Designing a helical minibinder for a rhodanese-related sulfurtransferase

The chosen site on this rhodanese-related sulfurtransferase from Gammaproteobacteria posed a problem of mixed chemistry. Aromatic and aliphatic side chains lay among acids and lysines, so a binder had to cover nonpolar surface while accommodating charges of both signs. All structures and binding effects described here were computed, and none was measured.

Target sequence: MALTFKQLVDDALTAHIEEIFPWDVEEFRAKNPDTLMLDIREDDEFDGCYIENSLHVPRGILEQACDWDYAETEPDLVKARKKPIIVVCRSGNRSILAALTMTLMGYENVVSLKTGIKGWNDADLPLINKANDVVDPDWVDEFVNPPIRKDQLAVNNAD

Starting 63-residue minibinder: SRMTDEEIIEELLRQIAELKEEFLKAYNESTDPKKRKRLTIEFDDKVRKLVLVAKKKIEENHQ

Modelled complex:
């Protein structure tokens, strides 16, 4: 039976993939200073705003980035199997599935950022750009909430 | 070996009651509206996850 995206995420949660809320991250990082913030969004998403000191590895190359012997290999990520890792995406769903994959690949302390960049911004936590400026929260809110076209809605495609 | 549907529901209700007690204690000790909002969100999330697990166990009893 084919699963929906929501069903895949729900199944991963019942398989004990853990989440962390944005407001708990700073205390967690203070207690675990080797924590890796792993942002798996696409290049244009990351370039607009991100959490300070994030490693950027787009989801599409994540598995290769996690292993030796690929052009995409990220040595600091390959070596981080025992480190605490917080996986970040836009809204916290893609990161759940990425955390499941990384757990299967031997990562021991992987959690997903619940609500993602969207929730981070909603919690009044700072995001920066590549110029190292704190990005305006109102700009971020529009940036991470792209409009849905009418032809993308199930209600407009049902008989 | 498996819990019956009734035992699953009874355990779920016990777990929710325990979470609610912890939530109310923390909520009533705080005067900060921002902290109260965060505690409420955290409580709702924990309850949702317990319900997901219980629902899966009940589905397994019938599959």
């Amino acid at each position: 039976m084919a699963l929906t995206f929501k069903q895949l995420v729900d199944d991963a949660l019942t398989a004990h993939i853990e989440e962390i809320f944005p407001w708990d991250v700073e205390e967690f990082r203070a207690k675990n200073p080797d924590t890796l913030m792993l942002d798996i969004r696409e290049d244009d998403e990351f370039d607009g705003c991100y959490i300070e000191n994030s490693l950027h590895v787009p989801r599409g190359i994540l598995e290769q980035a996690c292993d030796w012997d690929y052009a995409e290999t990220e040595p600091d990520l390959v070596k981080a199997r025992k480190k605490p890792i917080i996986v970040v995406c836009r809204s916290g769903n893609r990161s759940i599935l990425a955390a499941l994959t990384m757990t299967l690949m031997g990562y021991e302390n992987v959690v997903s950022l619940k609500t993602g960049i969207k929730g981070w911004n909603d919690a009044d936590l700072p995001l920066i750009n590549k110029a190292n400026d704190v990005v305006d929260p109102d700009w971020v809110d529009e940036f991470v909430n792209p409009p849905i076209r009418k032809d993308q809605l199930a209600v407009n495609n049902a008989d | 070996s498996r819990m019956t549907d009734e035992e699953i529901i009874e355990e779920l209700l016990r777990q929710i009651a325990e979470l609610k007690e912890e939530f109310l204690k923390a909520y009533n000790e705080s005067t900060d509206p921002k902290k109260r909002k965060r505690l409420t969100i955290e409580f709702d999330d924990k309850v949702r996850k317990l319900v997901l697990v219980a629902k899966k166990k009940i589905e397994e009893n019938h599959q």

The starting design met the target through its second helix. Binder Arg38, Ile41 and Glu42 gathered around target Trp23, the last two also touching Phe21, and Leu52 rested against target Asp10. Binder Lys34, Asp45, Arg48 and Lys49 formed salt bridges with target Asp124, Lys114, Asp10 and Glu19, respectively. Each round mutated the current lead, initially this design, and was judged against it.

1. Binder aspartate 45 was changed to methionine and lysine 49 to phenylalanine. Asp45 had touched target Phe21 and paired with Lys114, near the like charge of Glu19, which paired with binder Lys49. The mutations were predicted to weaken binding greatly. No reliable pose emerged, perhaps because two salt bridges were removed at once.

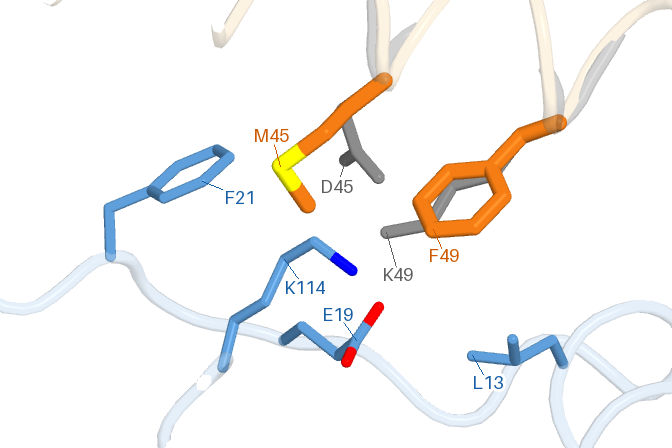
Binder Met45 and Phe49 overlaid on the earlier pose near target Glu19, Phe21 and Lys114, with old side chains gray, new ones orange and target residues blue. Dashes in these pictures mark polar contacts in a single prediction; the text counts only contacts that most of the models share.

2. Valine 53, which only grazed target Thr14, was mutated to phenylalanine. Predicted affinity was higher, and the variant became the current lead. The ring reached target Leu13, Thr14 and His16, while binder Leu52 gained contact with Leu13 and Thr14. The larger side chain probably covered surface that valine could not reach.

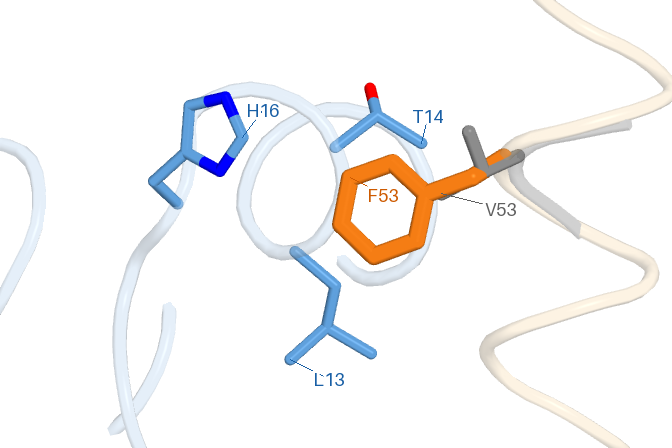
Valine 53 to phenylalanine, beside target Leu13, Thr14 and His16.

3. Leucine 52, now nestled against target Asp10, Leu13 and Thr14, was changed to histidine. This was predicted to be highly damaging, and the binder could not be placed with confidence. A flat, polar imidazole may have fitted poorly where a branched hydrocarbon had been.

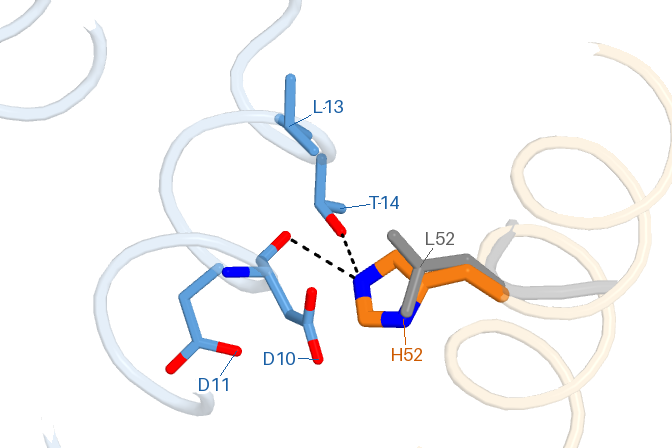
Leucine 52 to histidine, with target Asp10, Asp11, Leu13 and Thr14.

4. Leucine 19 was mutated to alanine and arginine 48 to tyrosine. Leu19, in the first helix, had no steady target contact; Arg48 had paired with target Asp10 but lay near the positive Lys6. The combination was predicted to stabilize the complex and was carried forward. Tyr48 lay against Asp10 and hydrogen-bonded to both it and Lys6, while Ala19 stayed clear of the target and binder Lys56 lost a hydrogen bond to Thr14. Relief of charge repulsion may have helped, although neither mutation was tested alone.

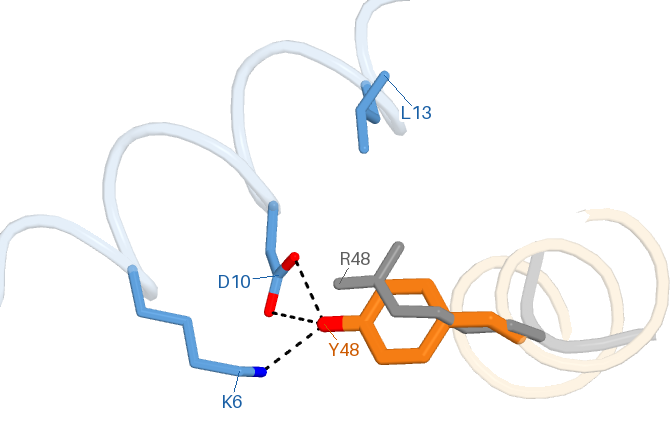
Arginine 48 to tyrosine, near target Lys6, Asp10 and Leu13.

5. Lysine 49, the partner of target Glu19, was changed to phenylalanine, this time alone. Predicted affinity was far lower, with no dependable pose. Placing a nonpolar ring beside a carboxylate, at the cost of a salt bridge, could also have sufficed to explain round 1.

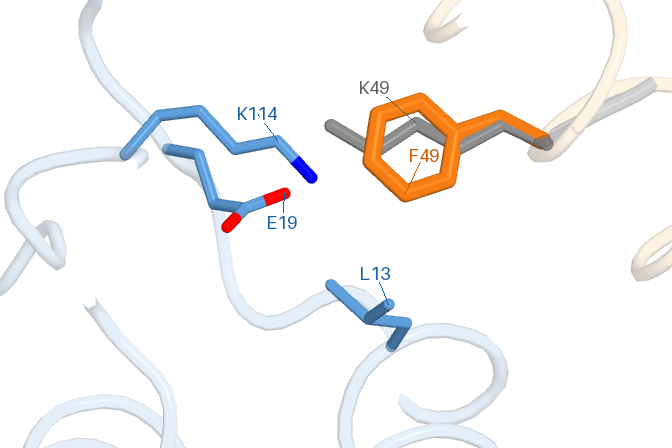
Lysine 49 to phenylalanine, overlaid on the earlier pose near target Leu13, Glu19 and Lys114.

6. Arginine 38 was mutated to histidine. In the current lead it lay against target Trp23 and hydrogen-bonded to the backbone of Ala123. The mutation was predicted to be strongly deleterious, leaving the binding geometry uncertain. Histidine, shorter and mostly uncharged, probably could not serve both partners.

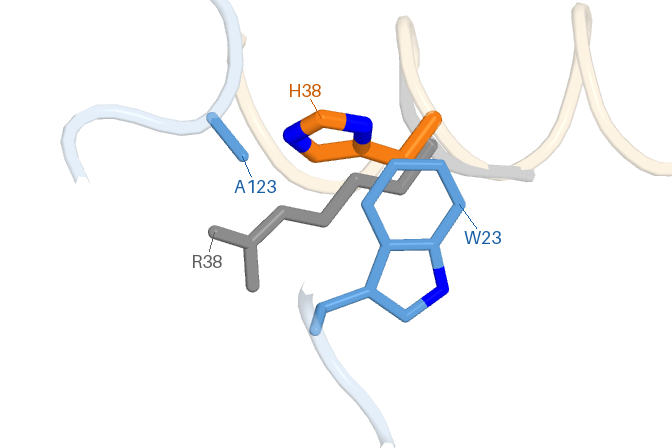
Arginine 38 to histidine, overlaid on the earlier pose beside target Trp23 and Ala123.

7. Isoleucine 41, which contacted the rings of target Phe21 and Trp23, was changed to threonine. This was predicted to destabilize the complex severely, and no convincing arrangement was found. Threonine kept the branched shape, but presumably offered the rings too little hydrocarbon and an ill-suited hydroxyl.

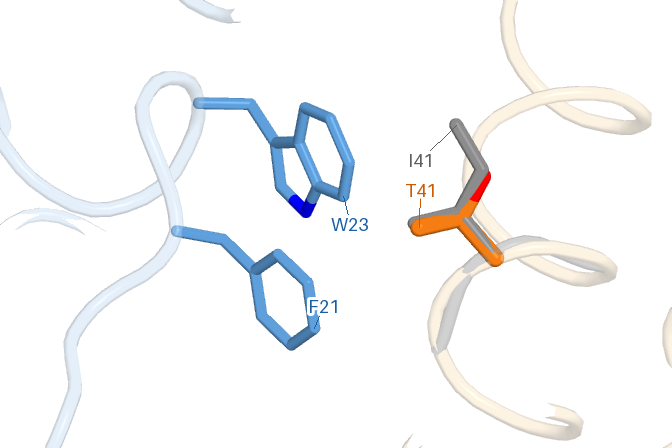
Isoleucine 41 to threonine, overlaid on the earlier pose beside target Phe21 and Trp23.

8. Arginine 38 was mutated to tryptophan and leucine 52 to tyrosine. The former had engaged target Trp23 and Ala123, the latter Asp10, Leu13 and Thr14. Together they were predicted to weaken binding sharply. Without a trustworthy pose, it remained unclear whether one bulky ring or both had failed to fit.

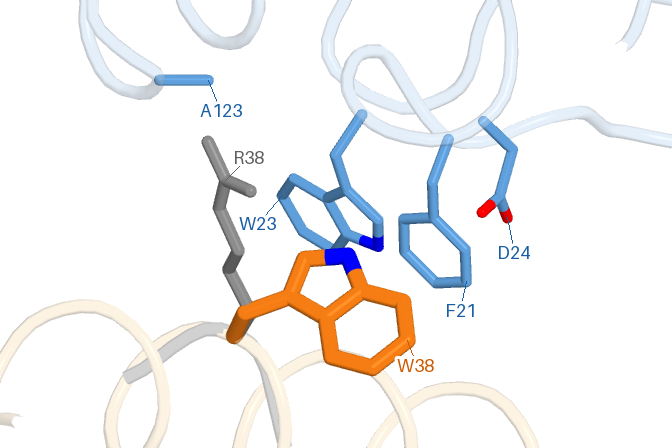
Arginine 38 to tryptophan, overlaid on the earlier pose near target Phe21, Trp23, Asp24 and Ala123.

9. Arginine 38, with its contacts to target Trp23 and Ala123, was changed to isoleucine. Predicted affinity was much lower, and the binder found no well-defined position. Hydrophobicity alone seemed insufficient beside this tryptophan, possibly because arginine also supplied reach, a hydrogen bond and a cation, which aromatic rings can attract.

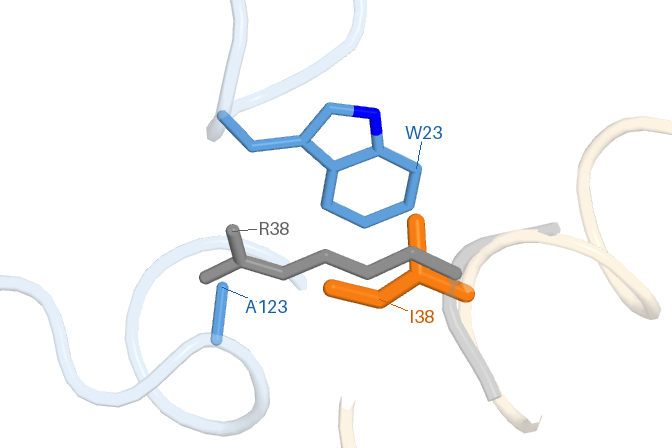
Arginine 38 to isoleucine, overlaid on the earlier pose beside target Trp23 and Ala123.

10. Arginine 38 was mutated to serine and leucine 52 to asparagine, altering the contacts with target Trp23 and Ala123 and with Asp10, Leu13 and Thr14. The pair was predicted to be very damaging and gave no credible pose. Small polar groups probably left both patches poorly covered, though their effects could not be separated.

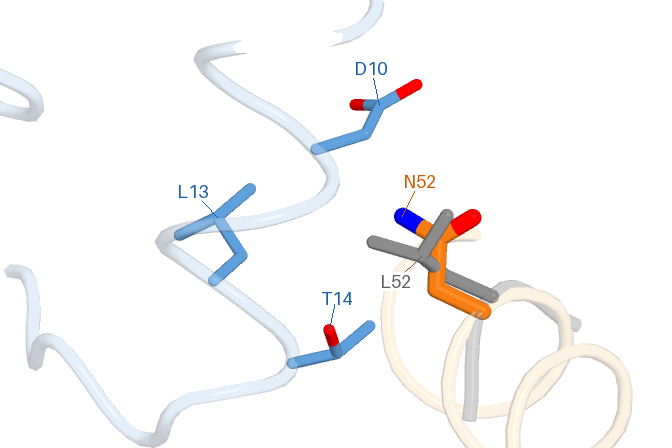
Leucine 52 to asparagine, overlaid on the earlier pose near target Asp10, Leu13 and Thr14.

11. Glutamate 42 was changed to leucine and lysine 56 to arginine. Glu42 had touched target Phe21 and Trp23, hydrogen-bonding to the latter while lying near the like-charged Asp24; Lys56 had rested on Thr14. The pair was predicted to be neutral and was not retained. Leu42 kept both aromatic contacts, losing the hydrogen bond and the like-charge pairing, and Arg56 added a hydrogen bond to Thr14. Gains and losses may have cancelled.

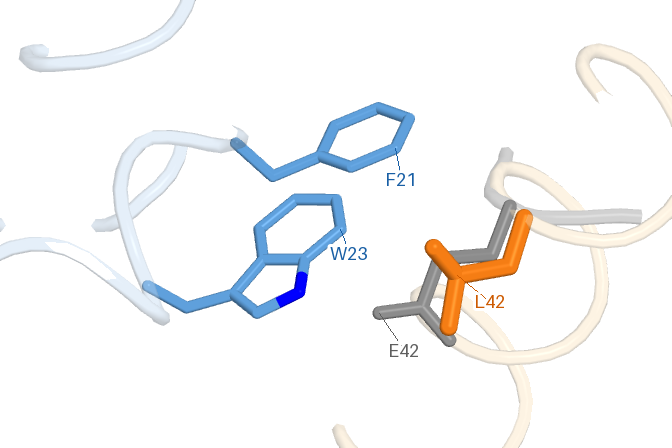
Glutamate 42 to leucine, against target Phe21 and Trp23.

12. Lysine 34 was mutated to serine and aspartate 45 to glutamate. They had formed salt bridges with target Asp124 and Lys114, respectively, and Asp45 also lay by Phe21 and Glu19. The variant was predicted to destabilize the complex markedly, and its pose was unreliable. Serine could not replace the ion pair, and the longer acid may have crowded Glu19; either could have been responsible.

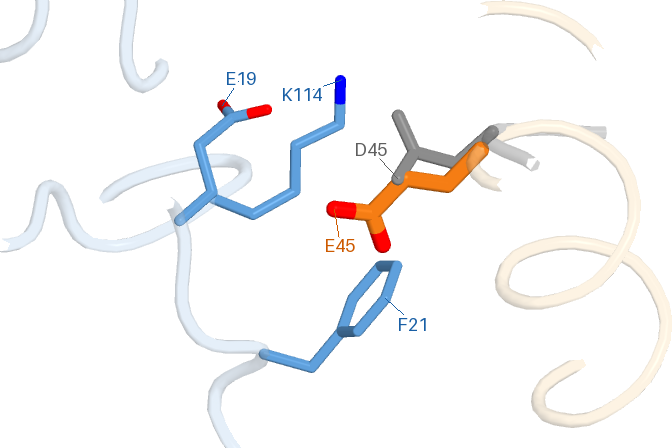
Aspartate 45 to glutamate, overlaid on the earlier pose among target Glu19, Phe21 and Lys114.

13. Leucine 52 was changed to phenylalanine and phenylalanine 53 to methionine. Leu52 had covered target Asp10, Leu13 and Thr14, and Phe53 had touched Thr14 and His16. Predicted affinity was far lower. Phe52 missed Leu13, Met53 missed His16, and binder Lys56 no longer rested on Thr14, suggesting that this patch required particular shapes as well as nonpolar character.

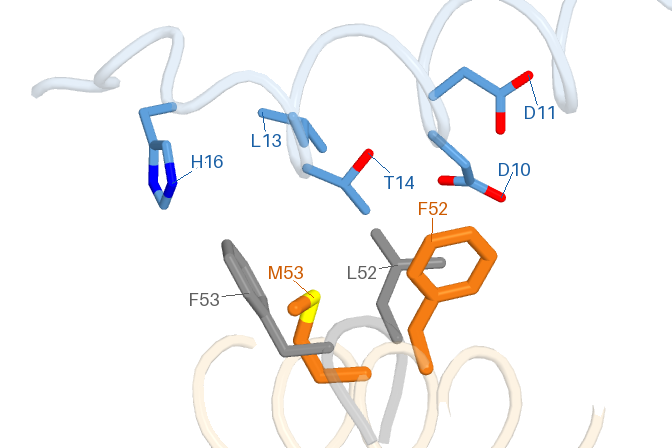
Leucine 52 to phenylalanine and phenylalanine 53 to methionine, with target Asp10, Asp11, Leu13, Thr14 and His16.

14. Arginine 38 and tyrosine 48 were both mutated to methionine. Their hydrogen bonds had gone to target Ala123 and to Lys6 and Asp10, respectively. The result was predicted to be severely deleterious, with no assured placement of the binder. Given rounds 6 and 9, losing Arg38 may have been enough.

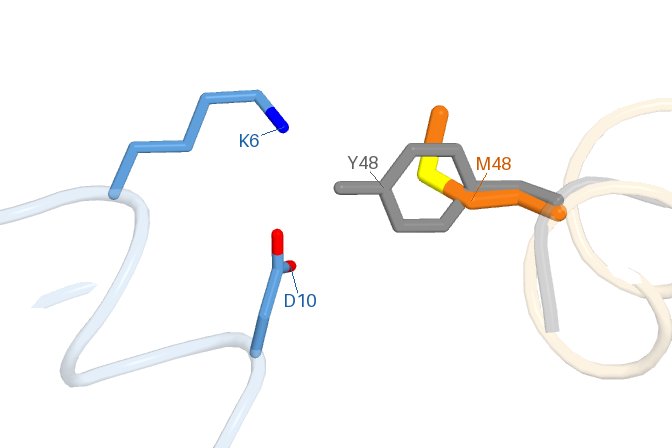
Tyrosine 48 to methionine, overlaid on the earlier pose near target Lys6 and Asp10.

15. Tyrosine 48, hydrogen-bonded to target Lys6 and Asp10, was changed to aspartate. This was predicted to be tolerated, with little change, and the current lead was kept. Asp48 made no steady target contact, so the tyrosine's bonds appeared dispensable. The gain in round 4 may therefore have owed more to removing arginine, or to Ala19.

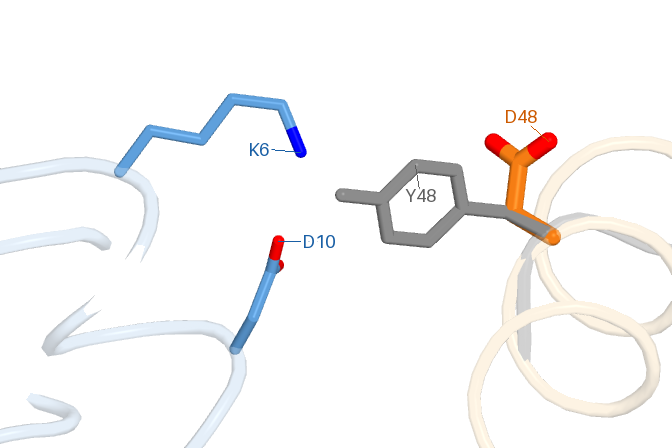
Tyrosine 48 to aspartate, near target Lys6 and Asp10.

16. Lysines 25 and 57, in the first and second helices, were both mutated to alanine. Neither had a lasting contact with the target. The pair was predicted to be beneficial and entered the current lead. The alanines formed no steady contacts either, leaving the gain unexplained by the interface; alanine's preference for helices was one possibility.

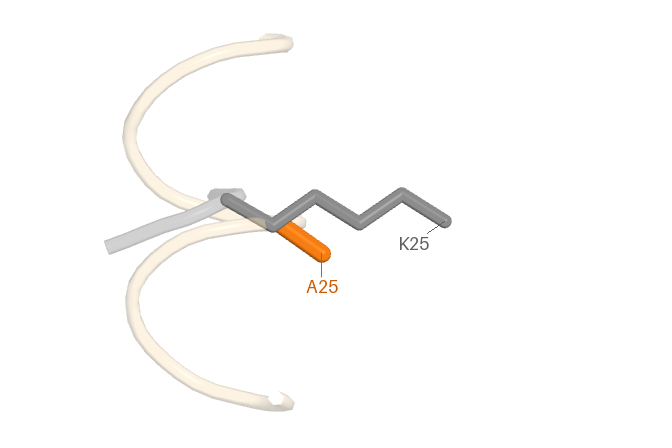
Lysine 25 to alanine, with no target residue close enough to draw.

17. The binder's own leucine 13, in the first helix and without steady target contact, was changed to asparagine. This was predicted to weaken binding drastically, and no secure pose resulted. The contacts offered no explanation, but asparagine is a poor helix former and may have disturbed the binder's fold.

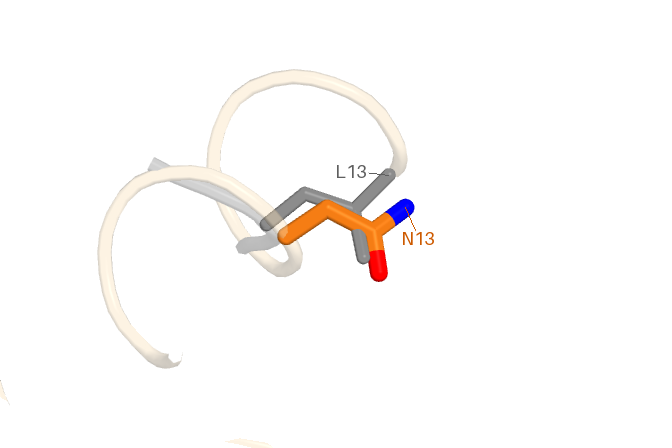
Binder leucine 13 to asparagine, overlaid on the earlier pose, with no target residue close enough to draw.

18. Binder glutamate 6, also in the first helix and lacking steady target contact, was mutated to lysine. The charge reversal was predicted to be advantageous and was adopted. The lysine gained no steady partner on the target, so any effect was presumably indirect, perhaps through the binder's charge distribution.

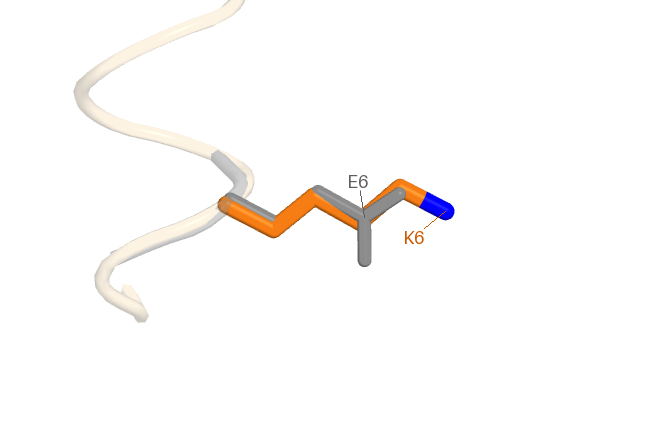
Binder glutamate 6 to lysine, with no target residue close enough to draw.

The best design came from round 18 and carried Lys6, Ala19, Ala25, Tyr48, Phe53 and Ala57. Its predicted affinity was far higher than that of the starting design, and its interface was modelled with confidence.

Final sequence: SRMTDKEIIEELLRQIAEAKEEFLAAYNESTDPKKRKRLTIEFDDKVYKLVLFAKKAIEENHQ

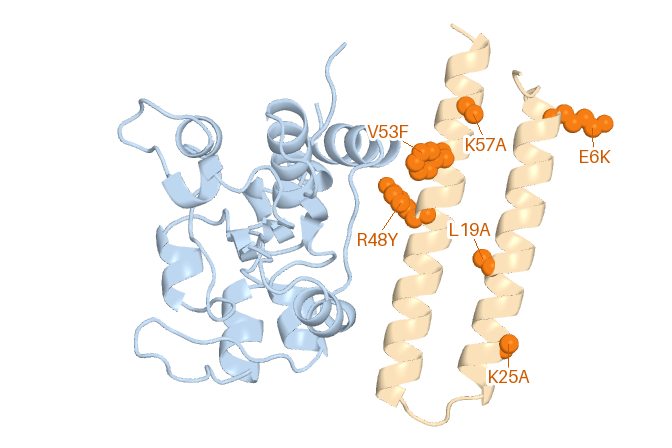
The final complex, with the target pale blue, the binder pale orange and side chains that differ from the start as orange spheres.

Overall, the predictions favored a helix joining two packing patches through complementary charges. At target Phe21 and Trp23, they favored a nonpolar isoleucine at binder position 41 and a long, hydrogen-bonding arginine at 38. At target Leu13, Thr14 and His16, they favored an aliphatic leucine at 52 beside an aromatic phenylalanine at 53. Between the patches, binder Lys49 was best kept opposite target Glu19. The salt bridges from binder Lys34 to target Asp124 and from Asp45 to Lys114 also appeared worth keeping, although neither was tested alone.

The predictions were more permissive at binder position 48, which accepted tyrosine or aspartate, and at 42 and 56, which accepted leucine and arginine together. They argued against replacing Arg38 or Leu52, putting a small polar residue at 41 or a nonpolar ring at 49, and introducing asparagine at binder position 13, even though it lay away from the interface.